# Reshaping an antibody's grip on FliJ, one round at a time

The target is the flagellar protein FliJ from an unclassified Endozoicomonas, and the chain shown may be a single domain of it. FliJ proteins belong to the machinery that exports flagellar components.

Target sequence: MSKVQRLEKAQSALEKKSQLTKREKQHAEQSLASLNSQKELLNDARKSCDSRPGEKLSSLSCWGRNQFVELLADVSVLLEEKIKAESGNLEQINQRLEEERRMTSGVEHLKNKETEKQQQKQLRDELQETDRLLQRTPR

The binder is an antibody Fv, with a heavy chain (HC) and a light chain (LC). Residues are numbered sequentially along each chain, not by an antibody numbering scheme.

Starting binder: VH: QVQLVQSGAEVKKPGASVKVSCKASGYNFADSIIHWVRQAPGQRLEWMGDIFPFLNIKGYNQKFKGRVTITRDTSASTAYMELSSLRSEDTAVYYCARDLRRRIDSWGQGTLVTVSS VL: DIVMTQSPLSLPVTPGEPASISCRSRQSLPPSNSNKGFAWYLQKPGQSPQLLIYKASNRASGVPDRFSGSGSGTDFTLKISRVEAEDVGVYYCFQSMGYPHTFGGGTKLEIK

The two are predicted to dock like this:
Amino acid sequence: MSKVQRLEKAQSALEKKSQLTKREKQHAEQSLASLNSQKELLNDARKSCDSRPGEKLSSLSCWGRNQFVELLADVSVLLEEKIKAESGNLEQINQRLEEERRMTSGVEHLKNKETEKQQQKQLRDELQETDRLLQRTPR
Amino acid sequence: QVQLVQSGAEVKKPGASVKVSCKASGYNFADSIIHWVRQAPGQRLEWMGDIFPFLNIKGYNQKFKGRVTITRDTSASTAYMELSSLRSEDTAVYYCARDLRRRIDSWGQGTLVTVSS
Amino acid sequence: DIVMTQSPLSLPVTPGEPASISCRSRQSLPPSNSNKGFAWYLQKPGQSPQLLIYKASNRASGVPDRFSGSGSGTDFTLKISRVEAEDVGVYYCFQSMGYPHTFGGGTKLEIK
Repeated sequence: MSKVQRLEKAQSALEKKSQLTKREKQHAEQSLASLNSQKELLNDARKSCDSRPGEKLSSLSCWGRNQFVELLADVSVLLEEKIKAESGNLEQINQRLEEERRMTSGVEHLKNKETEKQQQKQLRDELQETDRLLQRTPR
Repeated sequence: QVQLVQSGAEVKKPGASVKVSCKASGYNFADSIIHWVRQAPGQRLEWMGDIFPFLNIKGYNQKFKGRVTITRDTSASTAYMELSSLRSEDTAVYYCARDLRRRIDSWGQGTLVTVSS
Repeated sequence: DIVMTQSPLSLPVTPGEPASISCRSRQSLPPSNSNKGFAWYLQKPGQSPQLLIYKASNRASGVPDRFSGSGSGTDFTLKISRVEAEDVGVYYCFQSMGYPHTFGGGTKLEIK
């Protein structure tokens, strides 16, 4: 396997790795969006539990239930922690993608240089072989 | 009297998925968080994720990188944990546990999942 | 991840003697000085874990008063005033204040 072929294999492997990292990014973005939607739903439920006597009571879900109100508050704290962790995870993924992009550019640069080197060598070899053949044939 | 009854032991090959169920009774299923915890042989307990069934609010341990899916069926008072792309290191006993305001006082009996080639 | 480090890893005790188990985190548990999500569990051989202490210092229902929990922030302690034979098993600390939630490595309590 030639040096250019080895560099082409390395480039292909890096691109494959980057595609996997991009899929990981999409998953993390979807997860974060879902968490933010859950936060809105939780906030709406907490507002519903804050209704006071005299308002229409259309559900017995959480109004007047002290333990359930405390549960929603605890869930809110945990949800904020989940959002913070997922945001940090997404930042780490973005840093990894940037590092992978830099590596891909480096391998591409080396491949281009090696390709030019091989083309120049091939031309020299062809000229040398032509000279050898002309020297063998008399004139 | 709170009870959490889990589905039976399973044997799986690497690459497969497993779905463990946890049927709750003795309390209002929607009003408590359910945690999923696993324990490999001779290892510490490891938190996998949780669900608040009332609002379907979920959390996952990033260690599993999206291989874990936690769901529930409120009408059946049942929570589910599915672990995909199984590896031999996923061999463990999987537990569900009920959490009432930071008090995890009721655990399922455990479900042994064996992953072998 | 918040690493919970327990010590000792193994704790042989003569019946009737006190025992103390430490759980320490590398990071302060969020929110600062909150103990709501800190708990201790006992796992007896072949059994599911059972809750001993929740919110750092509250004994769970049915847990004898010889068990006590204390601590805050990064350092938590479980004390057993007089160890009995039924106390044998592995003790785990657990935090649910930070994401992901984590257990300590365990402390195996044995009767000498």

Nothing here was measured at the bench: the structures and the effects on binding are all computed.

## The site and the starting interface

The antibody sits on helical segments of FliJ. Target residues L42, L71, L72, V75 and L78 offer a greasy surface, F68 adds an aromatic ring, and E70, K82 and E86 supply charge around them.

In the starting model, CDR-H2 does much of the work. HC F52 lies against target L71, L72 and V75, HC F54 meets F68, HC L55 contacts L42 and A45, and HC I57 touches Q38, L42 and V75. HC D50 forms a salt bridge with K82. From CDR-H3, HC R101 pairs with E70 and HC R102 rests on L78. The light chain adds P30 against E81 and Y99 against K82 and A85.

Each round below tests one or two substitutions on the template, meaning the best design so far.

## HC R101A

The R101A change in CDR-H3 is predicted to hurt binding, so the template stays as it was. In the template, HC R101 forms a salt bridge with target E70 and also lies along L71. With alanine, the model no longer places this residue reliably, so its new contacts are unknown. Alanine has neither the charge nor the length of arginine, and losing one or both probably explains the drop. This round cannot say which matters more.

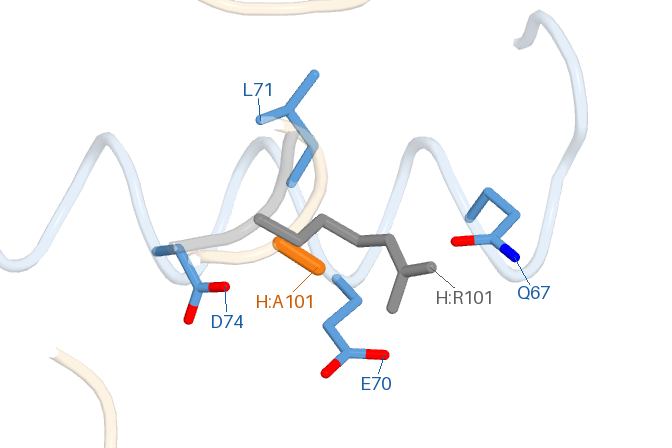
HC R101A, with the old side chain in gray, the new one in orange and target residues Q67, E70, L71 and D74 in blue. In every panel, a dashed line is a polar contact in that particular model; the text goes by what most predictions agree on, which may be fewer bonds.

## HC L55V

Next comes L55V in CDR-H2, and the predicted affinity for the target worsens. The template keeps its leucine, which nestles against target L42 and A45. The valine variant has no dependable modelled position. Valine is just as greasy but smaller, so a likely reason is that it fills this apolar spot less well.

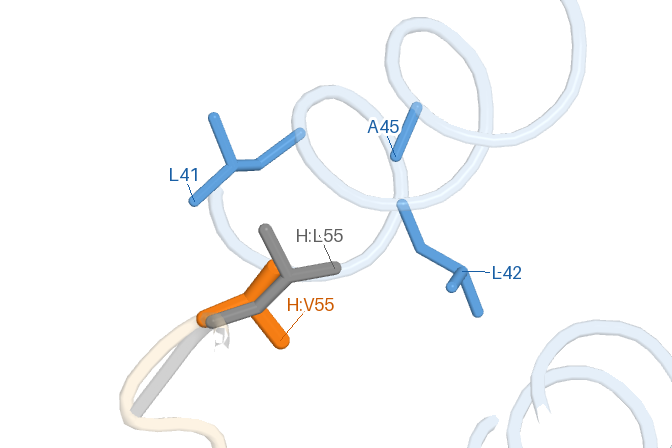
HC L55V laid onto the earlier design's pose, near target residues L41, L42 and A45.

## HC L55I with HC R102N

This round pairs L55I in CDR-H2 with R102N in CDR-H3, and the interaction between the target and the double variant is predicted to suffer. Neither substitution is kept. Before the change, HC L55 contacts L42 and A45, while HC R102 packs against L78. Afterwards, neither new residue is placed with confidence. Isoleucine matches leucine in size but branches differently, and asparagine is shorter than arginine, so either could be at fault. The two were not tested apart.

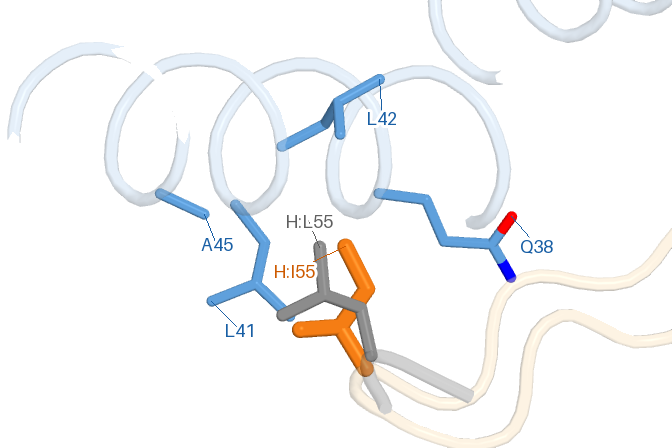
HC L55I laid onto the earlier design's pose, near target residues Q38, L41, L42 and A45.

## HC D31E

Bearing the D31E substitution in CDR-H1, the binder is predicted to bind the target more strongly, and HC E31 becomes part of the template. Both the old aspartate and the new glutamate pack against target F68, so the listed contacts do not explain the gain. The charge is unchanged and the side chain is longer. That extra reach may help, but this is only an inference.

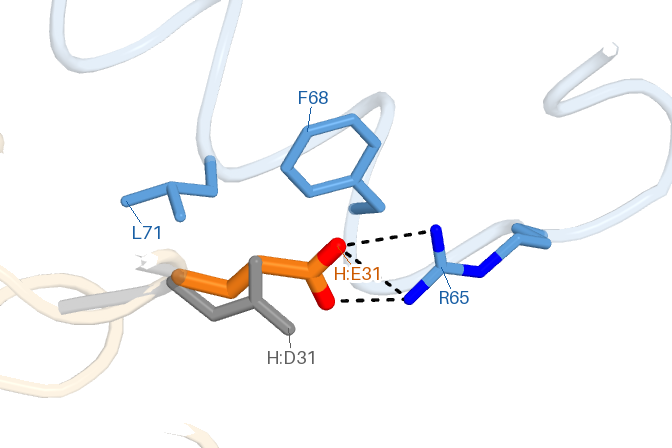
HC D31E, with target residues R65, F68 and L71.

## HC F54L

It seems that the F54L variant binds the target about as strongly as the running best, at least by prediction, and the template keeps phenylalanine. This CDR-H2 position faces target F68, and leucine maintains that contact. Elsewhere, the HC N56 backbone gains a hydrogen bond to Q38 and HC I57 reaches L79. The simplest reading is that a large apolar side chain is enough here, whether or not it is aromatic.

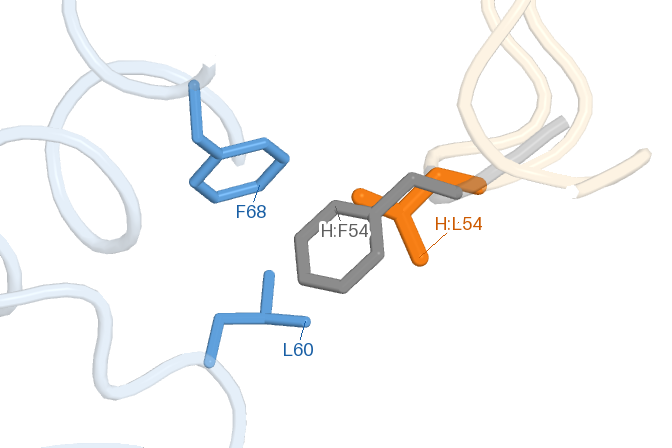
HC F54L, with target residues L60 and F68.

## HC N56L with LC Y99W

Versus the running best, the pair N56L in CDR-H2 and Y99W in CDR-L3 is predicted to bind far worse, and both are dropped. HC N56 makes only a marginal contact with target Q38 in the template, whereas LC Y99 packs against E81, K82 and A85. Neither replacement settles into a trustworthy position. Tryptophan is bulkier than tyrosine and may crowd its neighbours, while leucine gives up asparagine's polarity beside Q38. The blame cannot be divided between them.

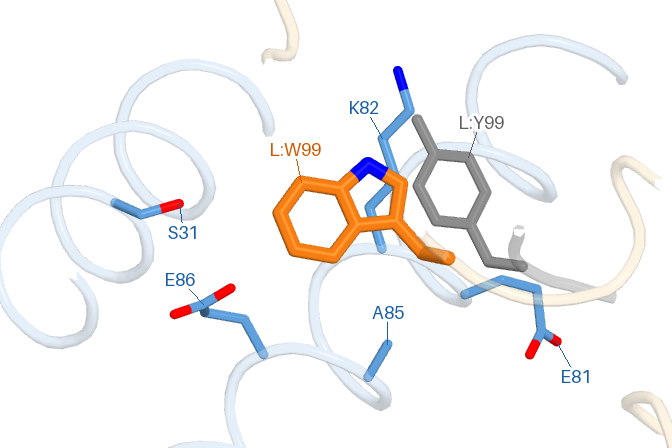
LC Y99W, with target residues S31, E81, K82, A85 and E86.

## HC L55Y

The L55Y change in CDR-H2 is predicted to hurt binding badly, and leucine remains. In the current template, HC L55 packs against target L42. The tyrosine has no reliable modelled pose, so its contacts cannot be read. It is larger than leucine and carries a polar hydroxyl, and it probably suits this apolar spot poorly on one or both counts.

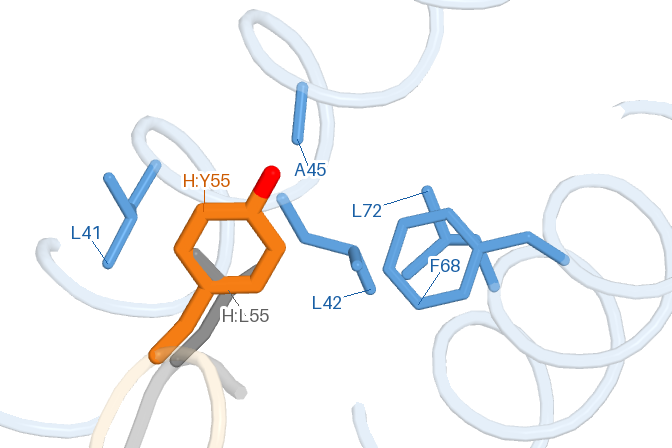
HC L55Y, with target residues L41, L42, A45, F68 and L72.

## LC A56V with LC Y99F

Here A56V in CDR-L2 is combined with Y99F in CDR-L3, and the predicted affinity for the target improves. Both substitutions enter the template. LC residue 56 has no steady contact with the target before or after. LC F99 keeps tyrosine's packing against E81, K82 and A85, and the HC K58 backbone gains a hydrogen bond to Q38. Phenylalanine retains the ring and loses only the hydroxyl, which suggests that the hydroxyl is dispensable. The pair was not split, so the gain belongs to neither alone.

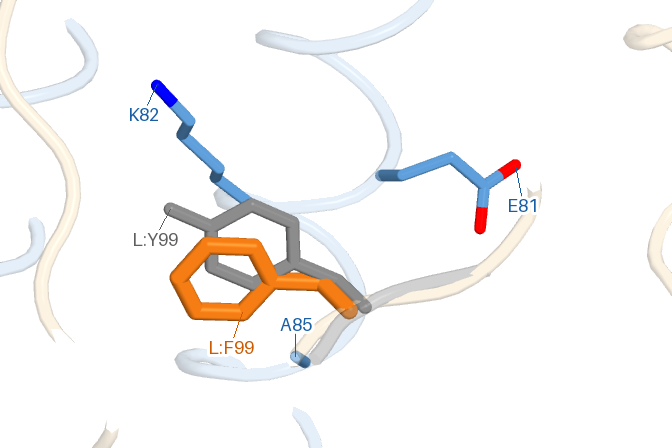
LC Y99F, with target residues E81, K82 and A85.

## HC I57T with LC S96N

With I57T in CDR-H2 and S96N in CDR-L3, the interaction with the target is predicted to suffer severely, and the template is unchanged. HC I57 packs against target Q38 and L42, while LC S96 only grazes L78. Neither new residue is confidently placed. Threonine is smaller and more polar than isoleucine, a plausible handicap beside L42, but the asparagine could also contribute.

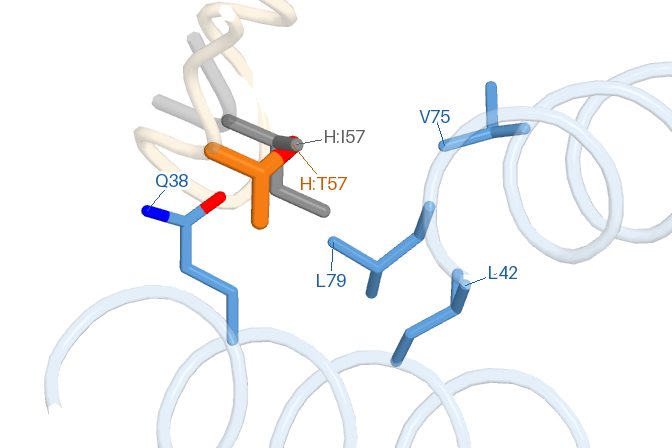
HC I57T, with target residues Q38, L42, V75 and L79.

## HC K58T

Bearing the K58T substitution in CDR-H2, the binder is predicted to bind the target with essentially unchanged strength, and lysine stays. The HC K58 backbone hydrogen-bonds to target Q38. With threonine that bond is gone, leaving faint contacts with Q38 and K82. The lysine side chain makes no listed contact of its own, which may be why losing it costs so little.

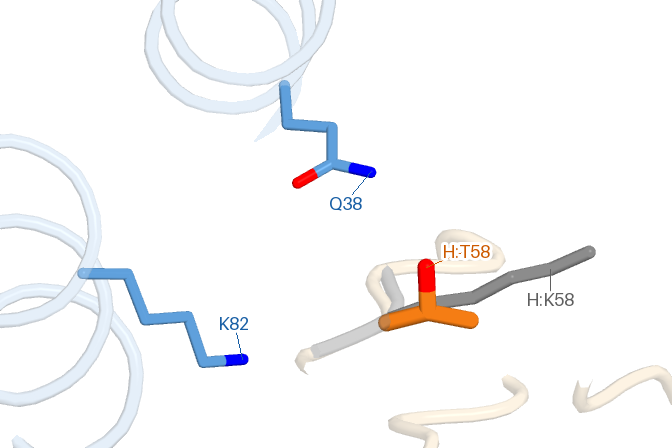
HC K58T, with target residues Q38 and K82.

## HC F54P

It seems that the F54P variant binds the target less strongly than the running best, again by prediction, so phenylalanine is retained. Proline gives up the packing against target F68 and only brushes L60. HC E31 loses its contact with F68 as well, although HC I57 picks up V75. Proline is smaller than phenylalanine and stiffens the backbone, and either property could account for the loss.

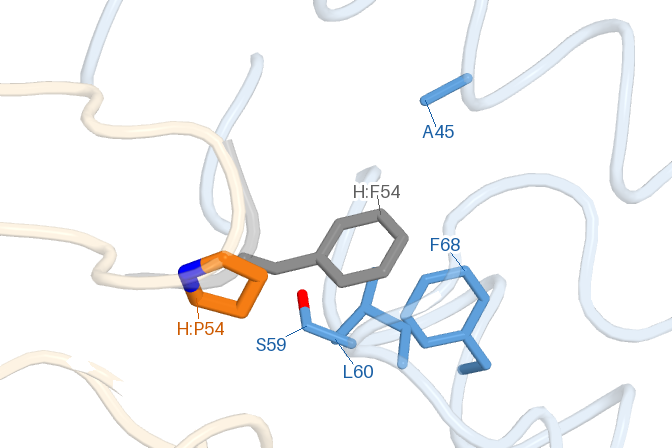
HC F54P, with target residues A45, S59, L60 and F68.

## HC E31D with HC K58H

Versus the running best, the pair E31D in CDR-H1 and K58H in CDR-H2 is predicted to bind about equally well, and neither is adopted. In the template, HC E31 forms a salt bridge with target R65 and packs against F68. The shorter aspartate has only weak contacts with W63, F68 and L71. HC H58 keeps the backbone hydrogen bond to Q38 and adds another to the same residue. HC K65 also pairs with E24, and HC I57 reaches V75. These gains may offset the weaker hold at position 31, but the two effects cannot be separated.

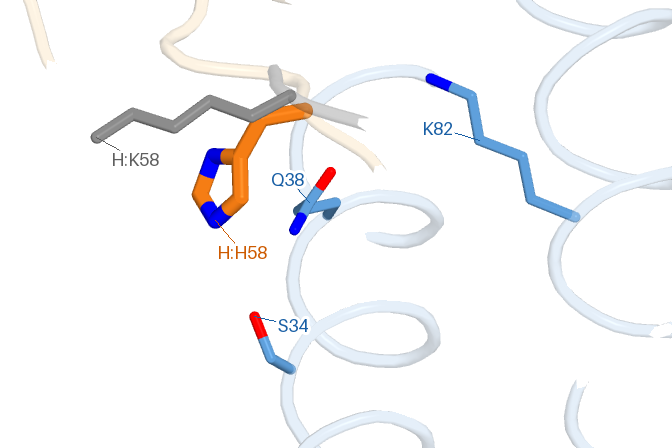
HC K58H, with target residues S34, Q38 and K82.

## LC H101L

The H101L change in CDR-L3 is predicted to hurt binding badly, and histidine stays. LC H101 makes only a slight contact with target L78, and leucine has no steady contact at all. Meanwhile HC I33 gains packing against V75. So small a loss does not explain so large a drop, and the contacts offer no better answer.

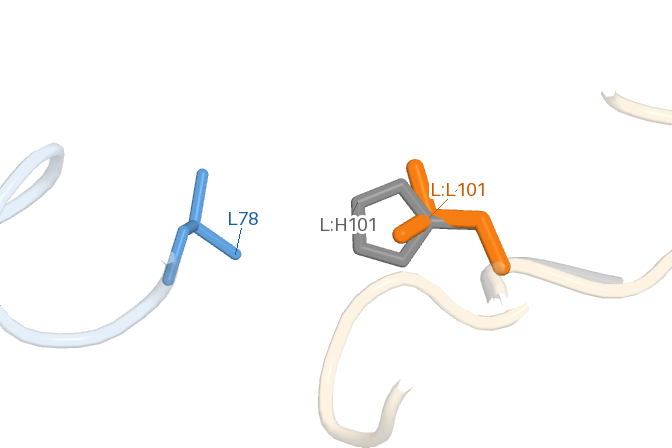
LC H101L, with target residue L78.

## HC I57L

Next is I57L in CDR-H2, with predicted affinity for the target maintained. The template keeps isoleucine. Leucine packs against the same target residues, Q38 and L42. The two side chains are equally apolar and the same size, which fits the lack of change.

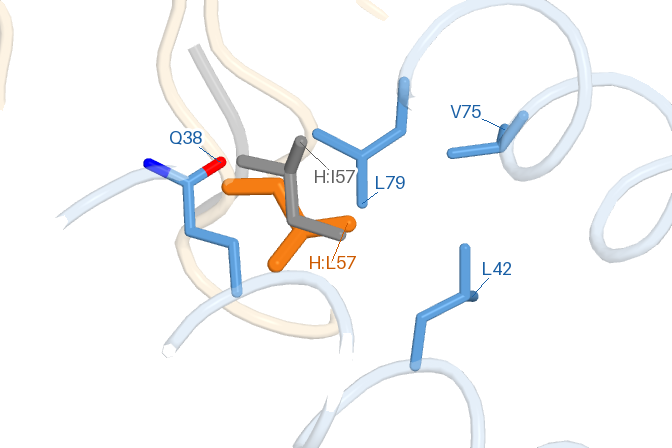
HC I57L, with target residues Q38, L42, V75 and L79.

## HC R101M

The interaction between the target and the R101M variant is predicted to benefit, and HC M101 joins the template. In the current template, HC R101 packs against target Q67, E70 and L71, with no salt bridge listed. Methionine keeps E70 and L71, trades Q67 for D74, and carries no charge. The backbone hydrogen bond to Q38 passes from HC K58 to HC N56. A long, flexible, apolar side chain probably suits L71 well, and alanine, which fared poorly here, lacks that length.

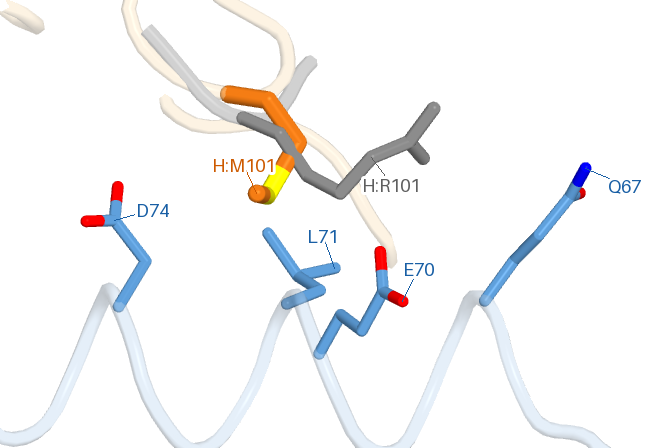
HC R101M, with target residues Q67, E70, L71 and D74.

## The resulting design

The best design carries HC D31E, HC R101M, LC A56V and LC Y99F, and is predicted to bind far better than the starting binder. Confidence in its modelled interface is moderate.

Best binder: VH: QVQLVQSGAEVKKPGASVKVSCKASGYNFAESIIHWVRQAPGQRLEWMGDIFPFLNIKGYNQKFKGRVTITRDTSASTAYMELSSLRSEDTAVYYCARDLMRRIDSWGQGTLVTVSS VL: DIVMTQSPLSLPVTPGEPASISCRSRQSLPPSNSNKGFAWYLQKPGQSPQLLIYKVSNRASGVPDRFSGSGSGTDFTLKISRVEAEDVGVYYCFQSMGFPHTFGGGTKLEIK

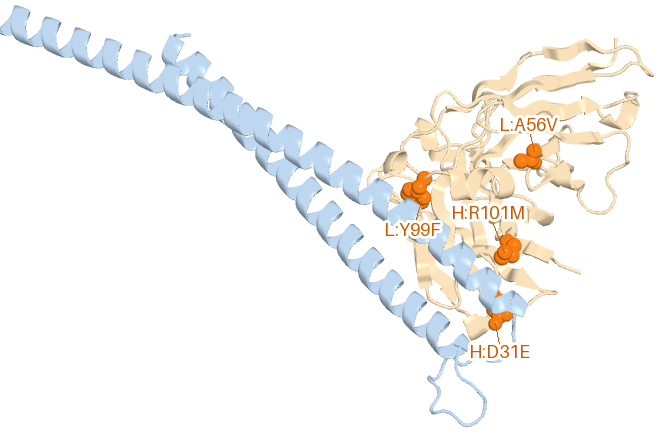
The whole final complex, with the target in pale blue, the binder in pale orange and the side chains that differ from the start as orange spheres.

## What this target wants from a binder

The predictions favor an apolar CDR-H2 set against the greasy face of FliJ. HC 55 is the strictest position: leucine beside L42 outperforms valine and tyrosine, and isoleucine also failed, though alongside R102N. HC 57 accepts isoleucine or leucine, while threonine is suspect, having been tested only with LC S96N. HC 54 wants a large apolar side chain near F68, either phenylalanine or leucine, and not proline.

In CDR-H3, HC 101 calls for length more clearly than charge: methionine is favored over arginine, and alanine is disfavored. In CDR-H1, glutamate at HC 31 can pair with R65 and improved the prediction when introduced, yet returning to aspartate alongside K58H cost nothing overall, so its advantage is uncertain. HC 58 is tolerant, since threonine was neutral and histidine was part of a neutral pair.

On the light chain, position 99 suits phenylalanine against E81, K82 and A85, with the caveat that it arrived with A56V. Tryptophan there is best avoided, though it was tried only with HC N56L. LC H101 is best left alone, even though its contacts do not show why.

HC D50 opposite K82 and HC F52 against L71, L72 and V75 persist from the starting model to the final one. Neither was varied, so they are sensible to keep but untested.